# Substitutions in an antibody Fv against a DUF4406 protein

The target was a DUF4406 domain-containing protein from Bacteroides reticulotermitis: MKQTYISIPITGHNIDTQRRKAERIKEQIPNSISPFDIVDGTDESYGYYMGKDIEYLLDNCDTIFMCDGWEKSKGCSLEKCAADIYGLKILFENESNILGF

The starting design was an antibody Fv with heavy and light variable domains: VH: EVQLQESGPSLVKPSQTLSLTCSVTGDSITNSQWSWIRKFPGNKLEYMGYITKSGDIEYHPSLKSRISITRDTSKNQHYLQLSSVTTEDTATYYCANIFDGYWGEGTLVTVSA VL: DIVLTQSPATLSVTPGDSVSLSCRASQSFVIFLHWYQQKSHESPRLLIKYGFIRLSGIPSRFSGSGSGTDFTLSINSVETEDFGMYFCQQNMRSIRTFGGGTKLEIK

Co-folded model of the target and the binder:
């Protein structure tokens, strides 16, 4: 069973706002997951969180969903590069009818 | 060493379906994504579509009504079909793994009555 | 669609000249632009991926730069084997597109 990874900008954004956006998207995309579901620790480095997110993406997902604003996010850009190289399906919020799924 | 080879007819009549095969050696086609690209007379390139690692397919919207990309993992091949061709579909057709830099040699398909 | 506009359409130079090839995008993006070379009777060859990453085996005289809507492929001291077509290509969105190409030819 392969999941959809929700790639959502976090750094430089209000975390509670982004968490709520991720949850709304998860309600509309069956079998999806966000960074907020993958690492639940504190006092970990940025590299640790990114490493766990990329590991999960490549081991468990066949699709990545790029949220608006991803273009200006280093983390989202890295995730998309991984999806490009490893051949995942890539969806975009601004090209989707997320409310109509 | 990954190698790609296109095969199929070099001449197709208008209104017929163009059918091409990409044969891949040196890796499983289930390990990467694979693309079809064509080069028109006048040196213009068009990205026709691609098939993902899991077998999902994306097409250029201008072709969506007449293009089909499929694969046979047991033969390690992927296929292009383009229906209702016109002389404007005359081009050299390539299969490729663009992110790893592997391209087939290309095959010229001429659409002529 | 993201439209990529390459200029000039043809660039005539003498071996040893340094040149810059331009690719302008209709929408702003950062790194999802790639550069290809296609010599006569050959398949396209990926030179630069993600704006500036030169592939293994590509001579150091090739470099990529730019951001936003304006991207450049630079060739320091053009060699005779460099003549041919150059294309930019983007995968910033679901629809992937090529630029119209620049022909690099001997003066």

Binder residues carry the prefix H: or L: for the heavy or light chain, and target residues have no prefix. Numbering is sequential along each chain and follows no antibody scheme.

The site covered a largely helical stretch from Trp70 to Tyr86 and continued through loop and strand to Glu95. It offered nonpolar surface at Trp70, Cys81 and Phe92, mixed with charges at Glu71, Lys80, Asp84, Lys89 and Glu95. In the starting design, the light chain's binding loops (CDRs) met most of the helical stretch as well as Phe92 and Glu95, while the heavy chain lay against Asp84 and Gly87 to Lys89.

Each mutant was built on the best design so far, called the working design, and compared with it. All structures and effects on binding came from a prediction model, and none was measured.

## Serine in place of H:Asn31

With serine at this CDR-H1 position, the predicted verdict was neutral. The asparagine had made no consistent contact with the target, and the serine only grazed Tyr86. Exchanging small polar side chains at the edge of the site apparently mattered little, and the working design kept its asparagine.

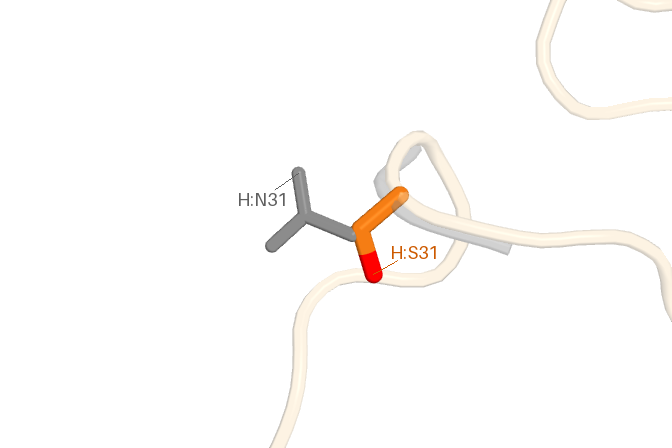
Serine in place of H:Asn31, with the old side chain gray and the new one orange; target residues, blue in close-ups, are too distant to appear here. Dashes in these pictures mark polar contacts in a single prediction; the text follows the consensus of the predictions, so the two can differ.

## Phenylalanine in place of H:Asp56

Set against the working design, the H:Phe56 mutant was predicted to be a far weaker binder. The aspartate, in CDR-H2, had rested against Lys89, whereas the mutant could not be placed on the target with confidence. A small acid is a natural neighbor for lysine, so losing the charge, adding a bulky ring or both may have been responsible. Aspartate stayed.

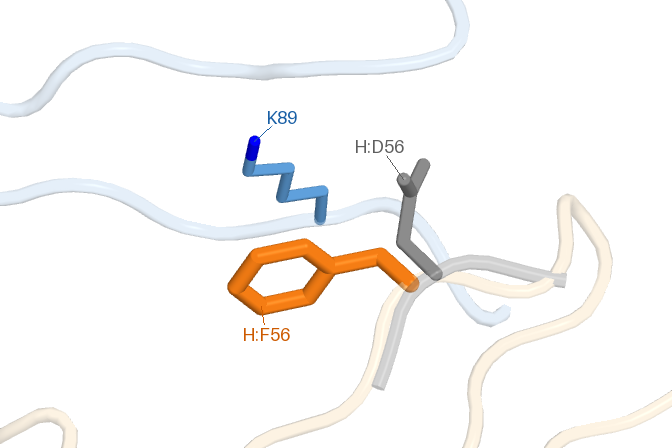
Phenylalanine in place of H:Asp56, beside the target's Lys89.

## Lysine in place of L:Arg93

The L:Lys93 mutant was expected to bind less tightly than the working design. In CDR-L3, arginine had formed a salt bridge with Glu71 and packed against Glu95. Lysine only brushed Phe92, Asn94 and Glu95, and H:Thr52 also lost its contact with Leu88.

Lysine keeps the positive charge but is shorter and lacks arginine's broad, flat end. Charge alone evidently did not preserve the contacts, and the substitution was dropped.

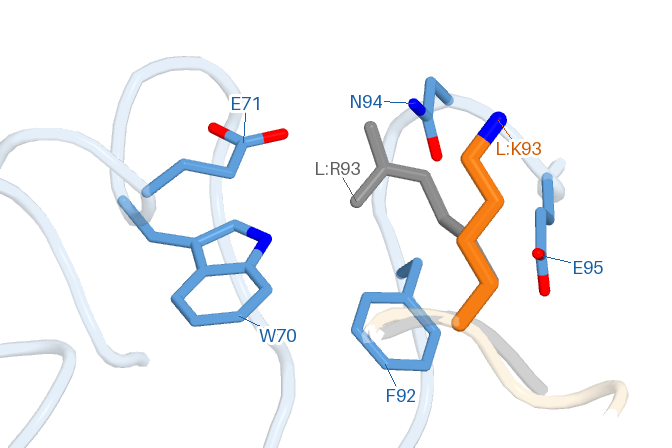
Lysine in place of L:Arg93, among the target's Trp70, Glu71, Phe92, Asn94 and Glu95.

## Histidine in place of L:Asn91

The complex with the L:His91 mutant was modelled as much less tight than that of the working design. This CDR-L3 asparagine had made a backbone hydrogen bond to Lys80 and a hydrogen bond to Asp84. With histidine, no reliable binding arrangement emerged. Histidine can also form hydrogen bonds, but its larger ring may not have fitted the same geometry. Asparagine was retained.

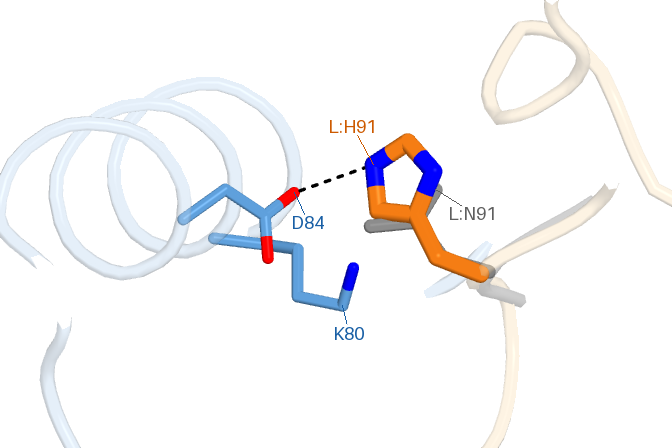
Histidine in place of L:Asn91, with the target's Lys80 and Asp84.

## Methionine in place of L:Val30

Our model estimated that methionine at this CDR-L1 position left binding about the same. Valine had made only glancing contact with Glu71, and methionine skimmed both Glu71 and Lys72. The longer nonpolar chain seemed to find little to grip among these charged residues, so the working design was unchanged.

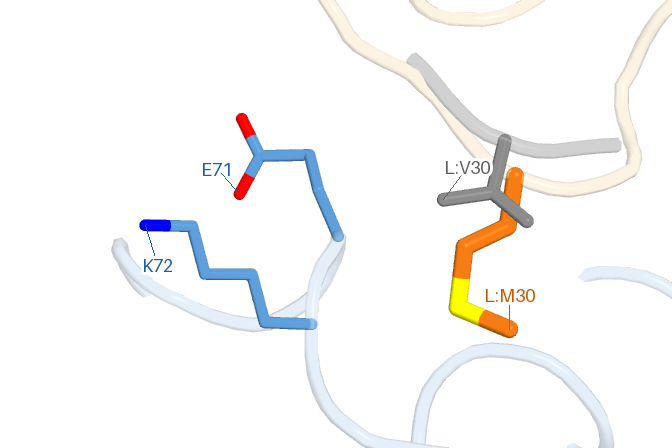
Methionine in place of L:Val30, near the target's Glu71 and Lys72.

## Glutamine in place of L:Tyr50

For glutamine at this CDR-L2 position, the computed verdict was a large loss. Tyrosine had lain against Cys81 and hydrogen-bonded to Asp84, and without it the model could not settle on a complex. Glutamine has a polar tip but no ring, so it probably could not supply the same combination of packing surface and reach. It was not carried forward.

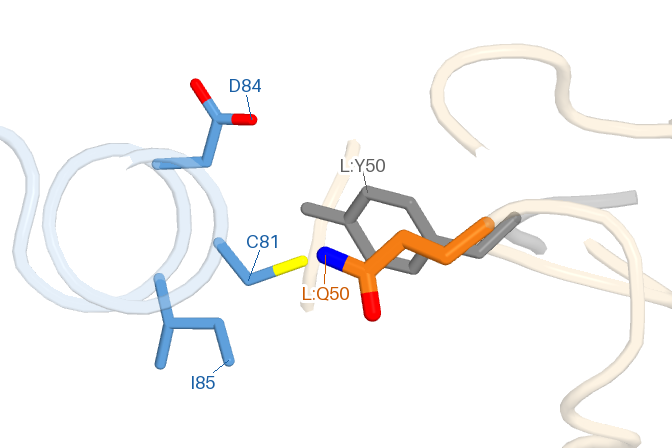
Glutamine in place of L:Tyr50, facing the target's Cys81, Asp84 and Ile85.

## Leucine in place of L:Asn91

Compared with the working design, the L:Leu91 mutant was a far weaker predicted binder, and it was set aside. Its position on the target was too uncertain to show new contacts. Leucine is close to asparagine in size, but its side chain cannot form hydrogen bonds. Together with the histidine result, this suggested that the spot beside Lys80 and Asp84 needed both compactness and polarity.

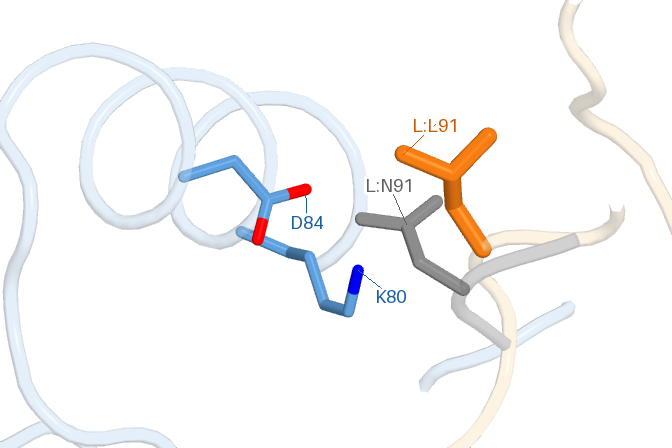
Leucine in place of L:Asn91, beside the target's Lys80 and Asp84.

## Asparagine in place of L:Tyr50

The L:Asn50 mutant was expected to bind much less tightly than the working design. As with glutamine, the model gave no trustworthy placement. Asparagine is shorter still, and was presumably no better able to cover Cys81 while reaching Asp84. Tyrosine remained.

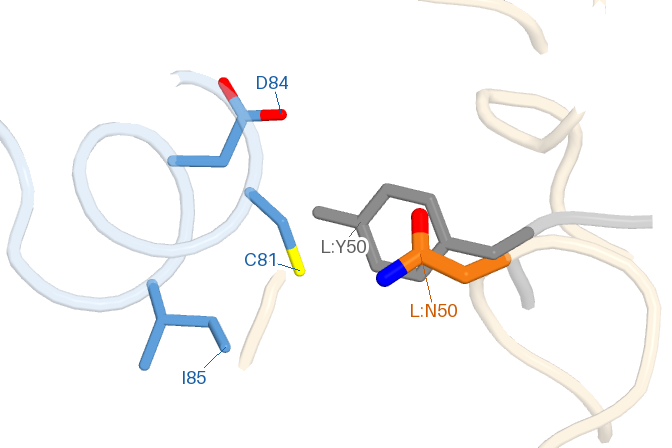
Asparagine in place of L:Tyr50, with the target's Cys81, Asp84 and Ile85.

## Glycine in place of L:Ser94

The complex with the L:Gly94 mutant was predicted to be far weaker than that of the working design. Serine had packed against Phe92 and held Glu95 through backbone and side-chain hydrogen bonds, while the mutant's docking was uncertain. Glycine removes the hydroxyl and makes the backbone more flexible, and either change could have unsettled this part of CDR-L3. Serine was kept.

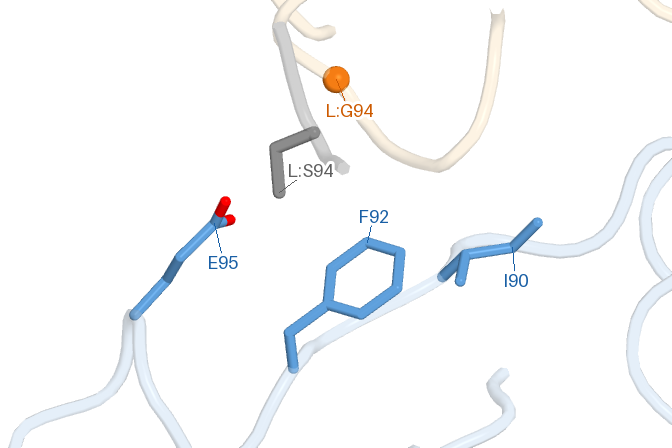
Glycine in place of L:Ser94, overlaid on the earlier design's pose, with the target's Ile90, Phe92 and Glu95.

## Alanine in place of H:Phe99

Our model estimated that alanine at this CDR-H3 position diminished binding. The phenylalanine ring had leaned on Asp84, and the mutant's contacts could not be read with confidence. Even a charged residue offers surface to pack against, and a methyl group probably covered too little of it. The working design kept the ring.

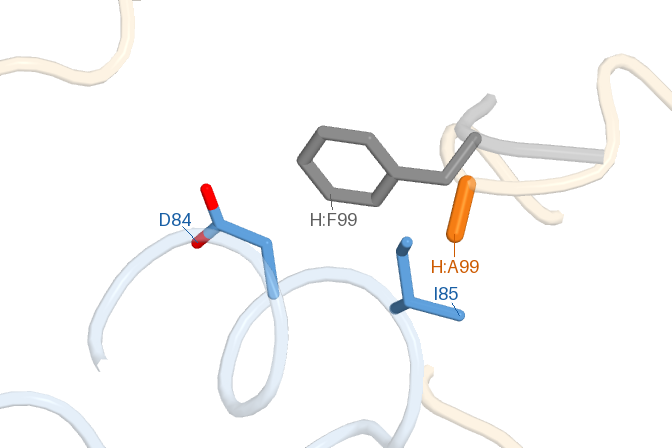
Alanine in place of H:Phe99, near the target's Asp84 and Ile85.

## Tryptophan in place of L:Phe32

The predicted verdict on tryptophan at this CDR-L1 position was a large loss. Phenylalanine had nestled among Trp70, Ser77, Lys80 and Cys81, but the mutant found no convincing fit. A space bordered so closely may have had no room for tryptophan's larger, fused rings. Phenylalanine stayed.

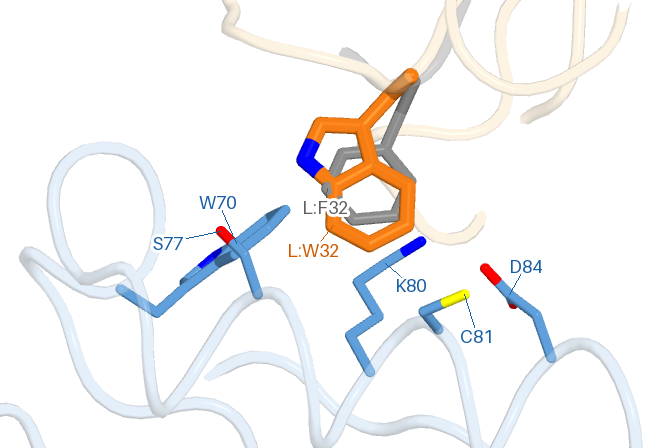
Tryptophan in place of L:Phe32, among the target's Trp70, Ser77, Lys80, Cys81 and Asp84.

## Phenylalanine in place of L:Arg93

Set against the working design, the L:Phe93 mutant was modelled as a roughly equivalent binder. The salt bridge to Glu71 and the contact with Glu95 gave way to packing against Trp70 and Phe92. Aromatic contact plausibly made up for the lost charge pair, whereas lysine had gained nothing firm in exchange. With no clear advantage to the ring, arginine was retained.

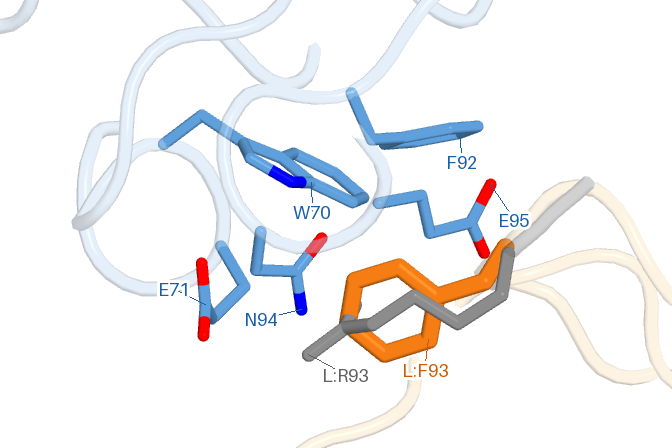
Phenylalanine in place of L:Arg93, with the target's Trp70, Glu71, Phe92, Asn94 and Glu95.

## Leucine in place of H:Thr52

The L-shaped reach of a side chain aside, the H:Leu52 mutant was expected to bind far less tightly than the working design. Threonine, in CDR-H2, had sat against Leu88 and Lys89, and with leucine the model was unsure where the Fv belonged. Added bulk or the missing hydroxyl could have been the cause, but the contacts did not distinguish them. The substitution was discarded.

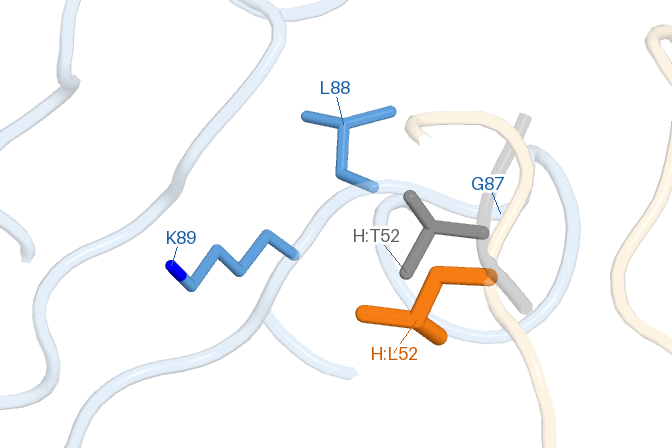
Leucine in place of H:Thr52, beside the target's Gly87, Leu88 and Lys89.

## Valine in place of L:Met92

The complex with the L:Val92 mutant was predicted to be tighter, and this mutant became the working design. Methionine, in CDR-L3, had packed against Trp70 and Glu71. Valine kept the Trp70 contact, gave up Glu71 and added a backbone hydrogen bond to Lys80.

Other contacts shifted too. L:Val30 gained a backbone-to-backbone hydrogen bond with Glu71 and packing against Lys72, and L:Arg93 reached Phe92. Meanwhile, H:Thr52 left Leu88 and Lys89, and H:Lys53 lost its backbone hydrogen bond with Gly87. The shorter, branched side chain may have let the light chain settle closer, at some cost to the heavy chain.

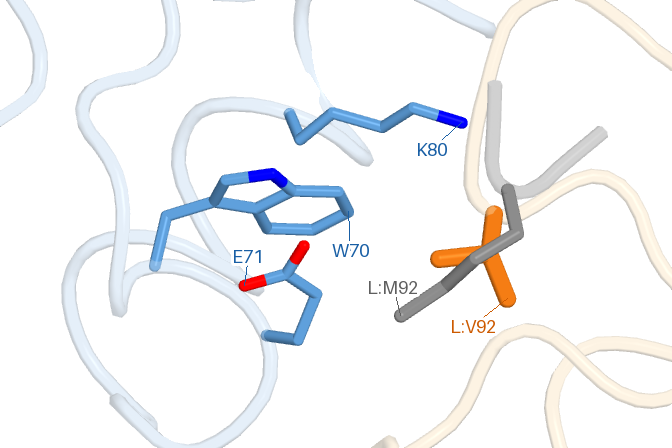
Valine in place of L:Met92, with the target's Trp70, Glu71 and Lys80.

## Tyrosine in place of L:Arg96

Our model estimated that tyrosine at this CDR-L3 position boosted binding, and it joined L:Val92 in the working design. Neither arginine nor tyrosine made a lasting contact with the target, so the contacts did not explain the gain. An indirect effect on loop shape or on the pairing of the chains was possible.

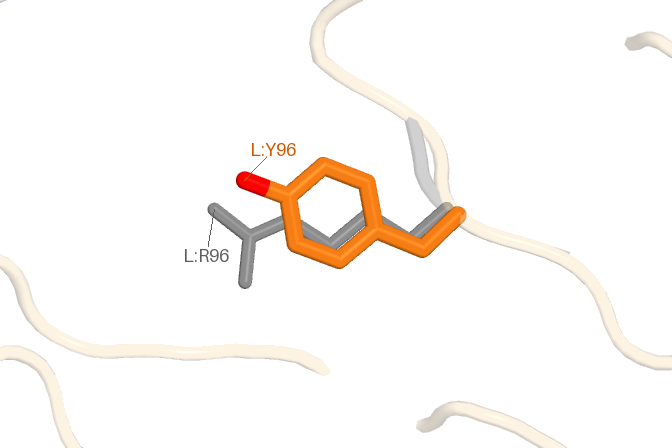
Tyrosine in place of L:Arg96, with no target residue near enough to be drawn.

## Glutamate in place of L:Tyr50

For glutamate here, the computed verdict was a large loss. In the working design, tyrosine packed against Cys81, Asp84 and Ile85 and hydrogen-bonded to Asp84. Glutamate only grazed Cys81, while L:Val30 lost contact with Ser77 and L:Ile31 with Cys81.

Repulsion from Asp84 may have contributed. However, the neutral amides had also fared badly, which pointed to the missing ring and its hydroxyl as the shared problem. Tyrosine was kept.

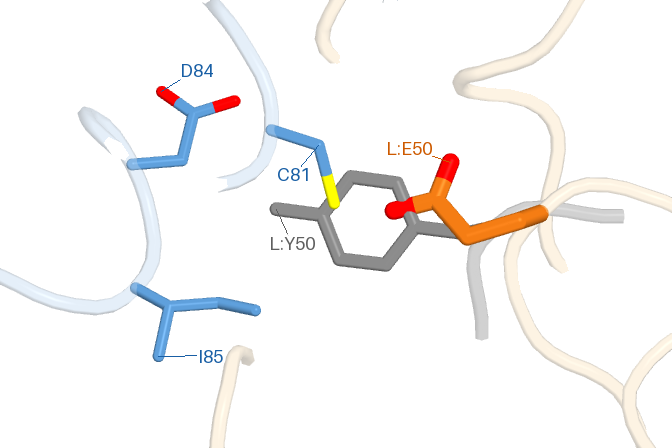
Glutamate in place of L:Tyr50, facing the target's Cys81, Asp84 and Ile85.

## Aspartate in place of L:Val92

Against the working design, the L:Asp92 mutant was predicted to be a much weaker binder. Aspartate still touched Trp70, but it lost the backbone hydrogen bond to Lys80 and put a negative charge close to Glu71. L:Val30 let go of Glu71, Lys72 and Ser77, while H:Thr52 and H:Lys53 recovered their earlier contacts.

Charge repulsion probably undid the light chain's closer fit, and the restored heavy-chain contacts did not compensate. Valine stayed.

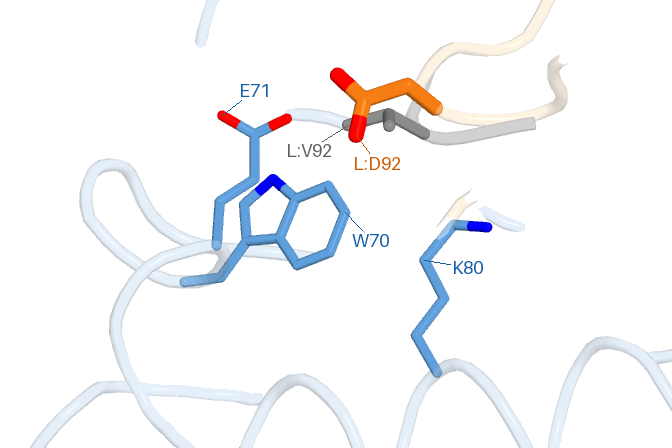
Aspartate in place of L:Val92, near the target's Trp70, Glu71 and Lys80.

## The final design

The best design carried valine in place of L:Met92 and tyrosine in place of L:Arg96. Its predicted binding was far better than that of the starting design, although the modelled interface was only moderately confident.

Its sequence was: VH: EVQLQESGPSLVKPSQTLSLTCSVTGDSITNSQWSWIRKFPGNKLEYMGYITKSGDIEYHPSLKSRISITRDTSKNQHYLQLSSVTTEDTATYYCANIFDGYWGEGTLVTVSA VL: DIVLTQSPATLSVTPGDSVSLSCRASQSFVIFLHWYQQKSHESPRLLIKYGFIRLSGIPSRFSGSGSGTDFTLSINSVETEDFGMYFCQQNVRSIYTFGGGTKLEIK

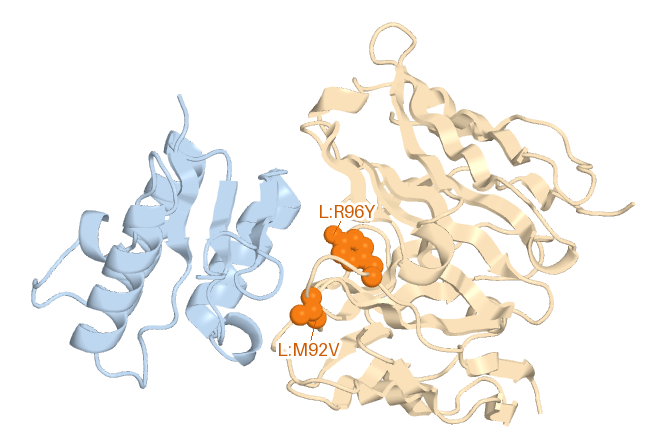
The whole final complex, with the target pale blue, the binder pale orange and the substituted side chains L:Val92 and L:Tyr96 as orange spheres.

## What this target wanted from a binder

The predictions favored an interface carried mainly by the light chain. At its center were phenylalanine at L:32 among Trp70, Ser77, Lys80 and Cys81, tyrosine at L:50 covering Cys81 and bonding to Asp84, and a compact, polar asparagine at L:91 beside Lys80 and Asp84. They also favored a small, nonpolar valine at L:92 against Trp70, and serine at L:94 for hydrogen bonding to Glu95.

Position L:93 accepted either arginine's salt bridge or phenylalanine's aromatic packing, and tyrosine was preferred at L:96 without any steady contact. On the heavy chain, the model favored a ring at H:99 against Asp84 and aspartate at H:56, which formed a salt bridge with Lys89 in the final design.

The predictions argued against acids at L:50 or L:92, near the target's own acids, and against amides at L:50, histidine or leucine at L:91, and lysine at L:93. They also disfavored the bulkier side chains tried at L:32, H:52 and H:56, and the trimming of L:94 or H:99.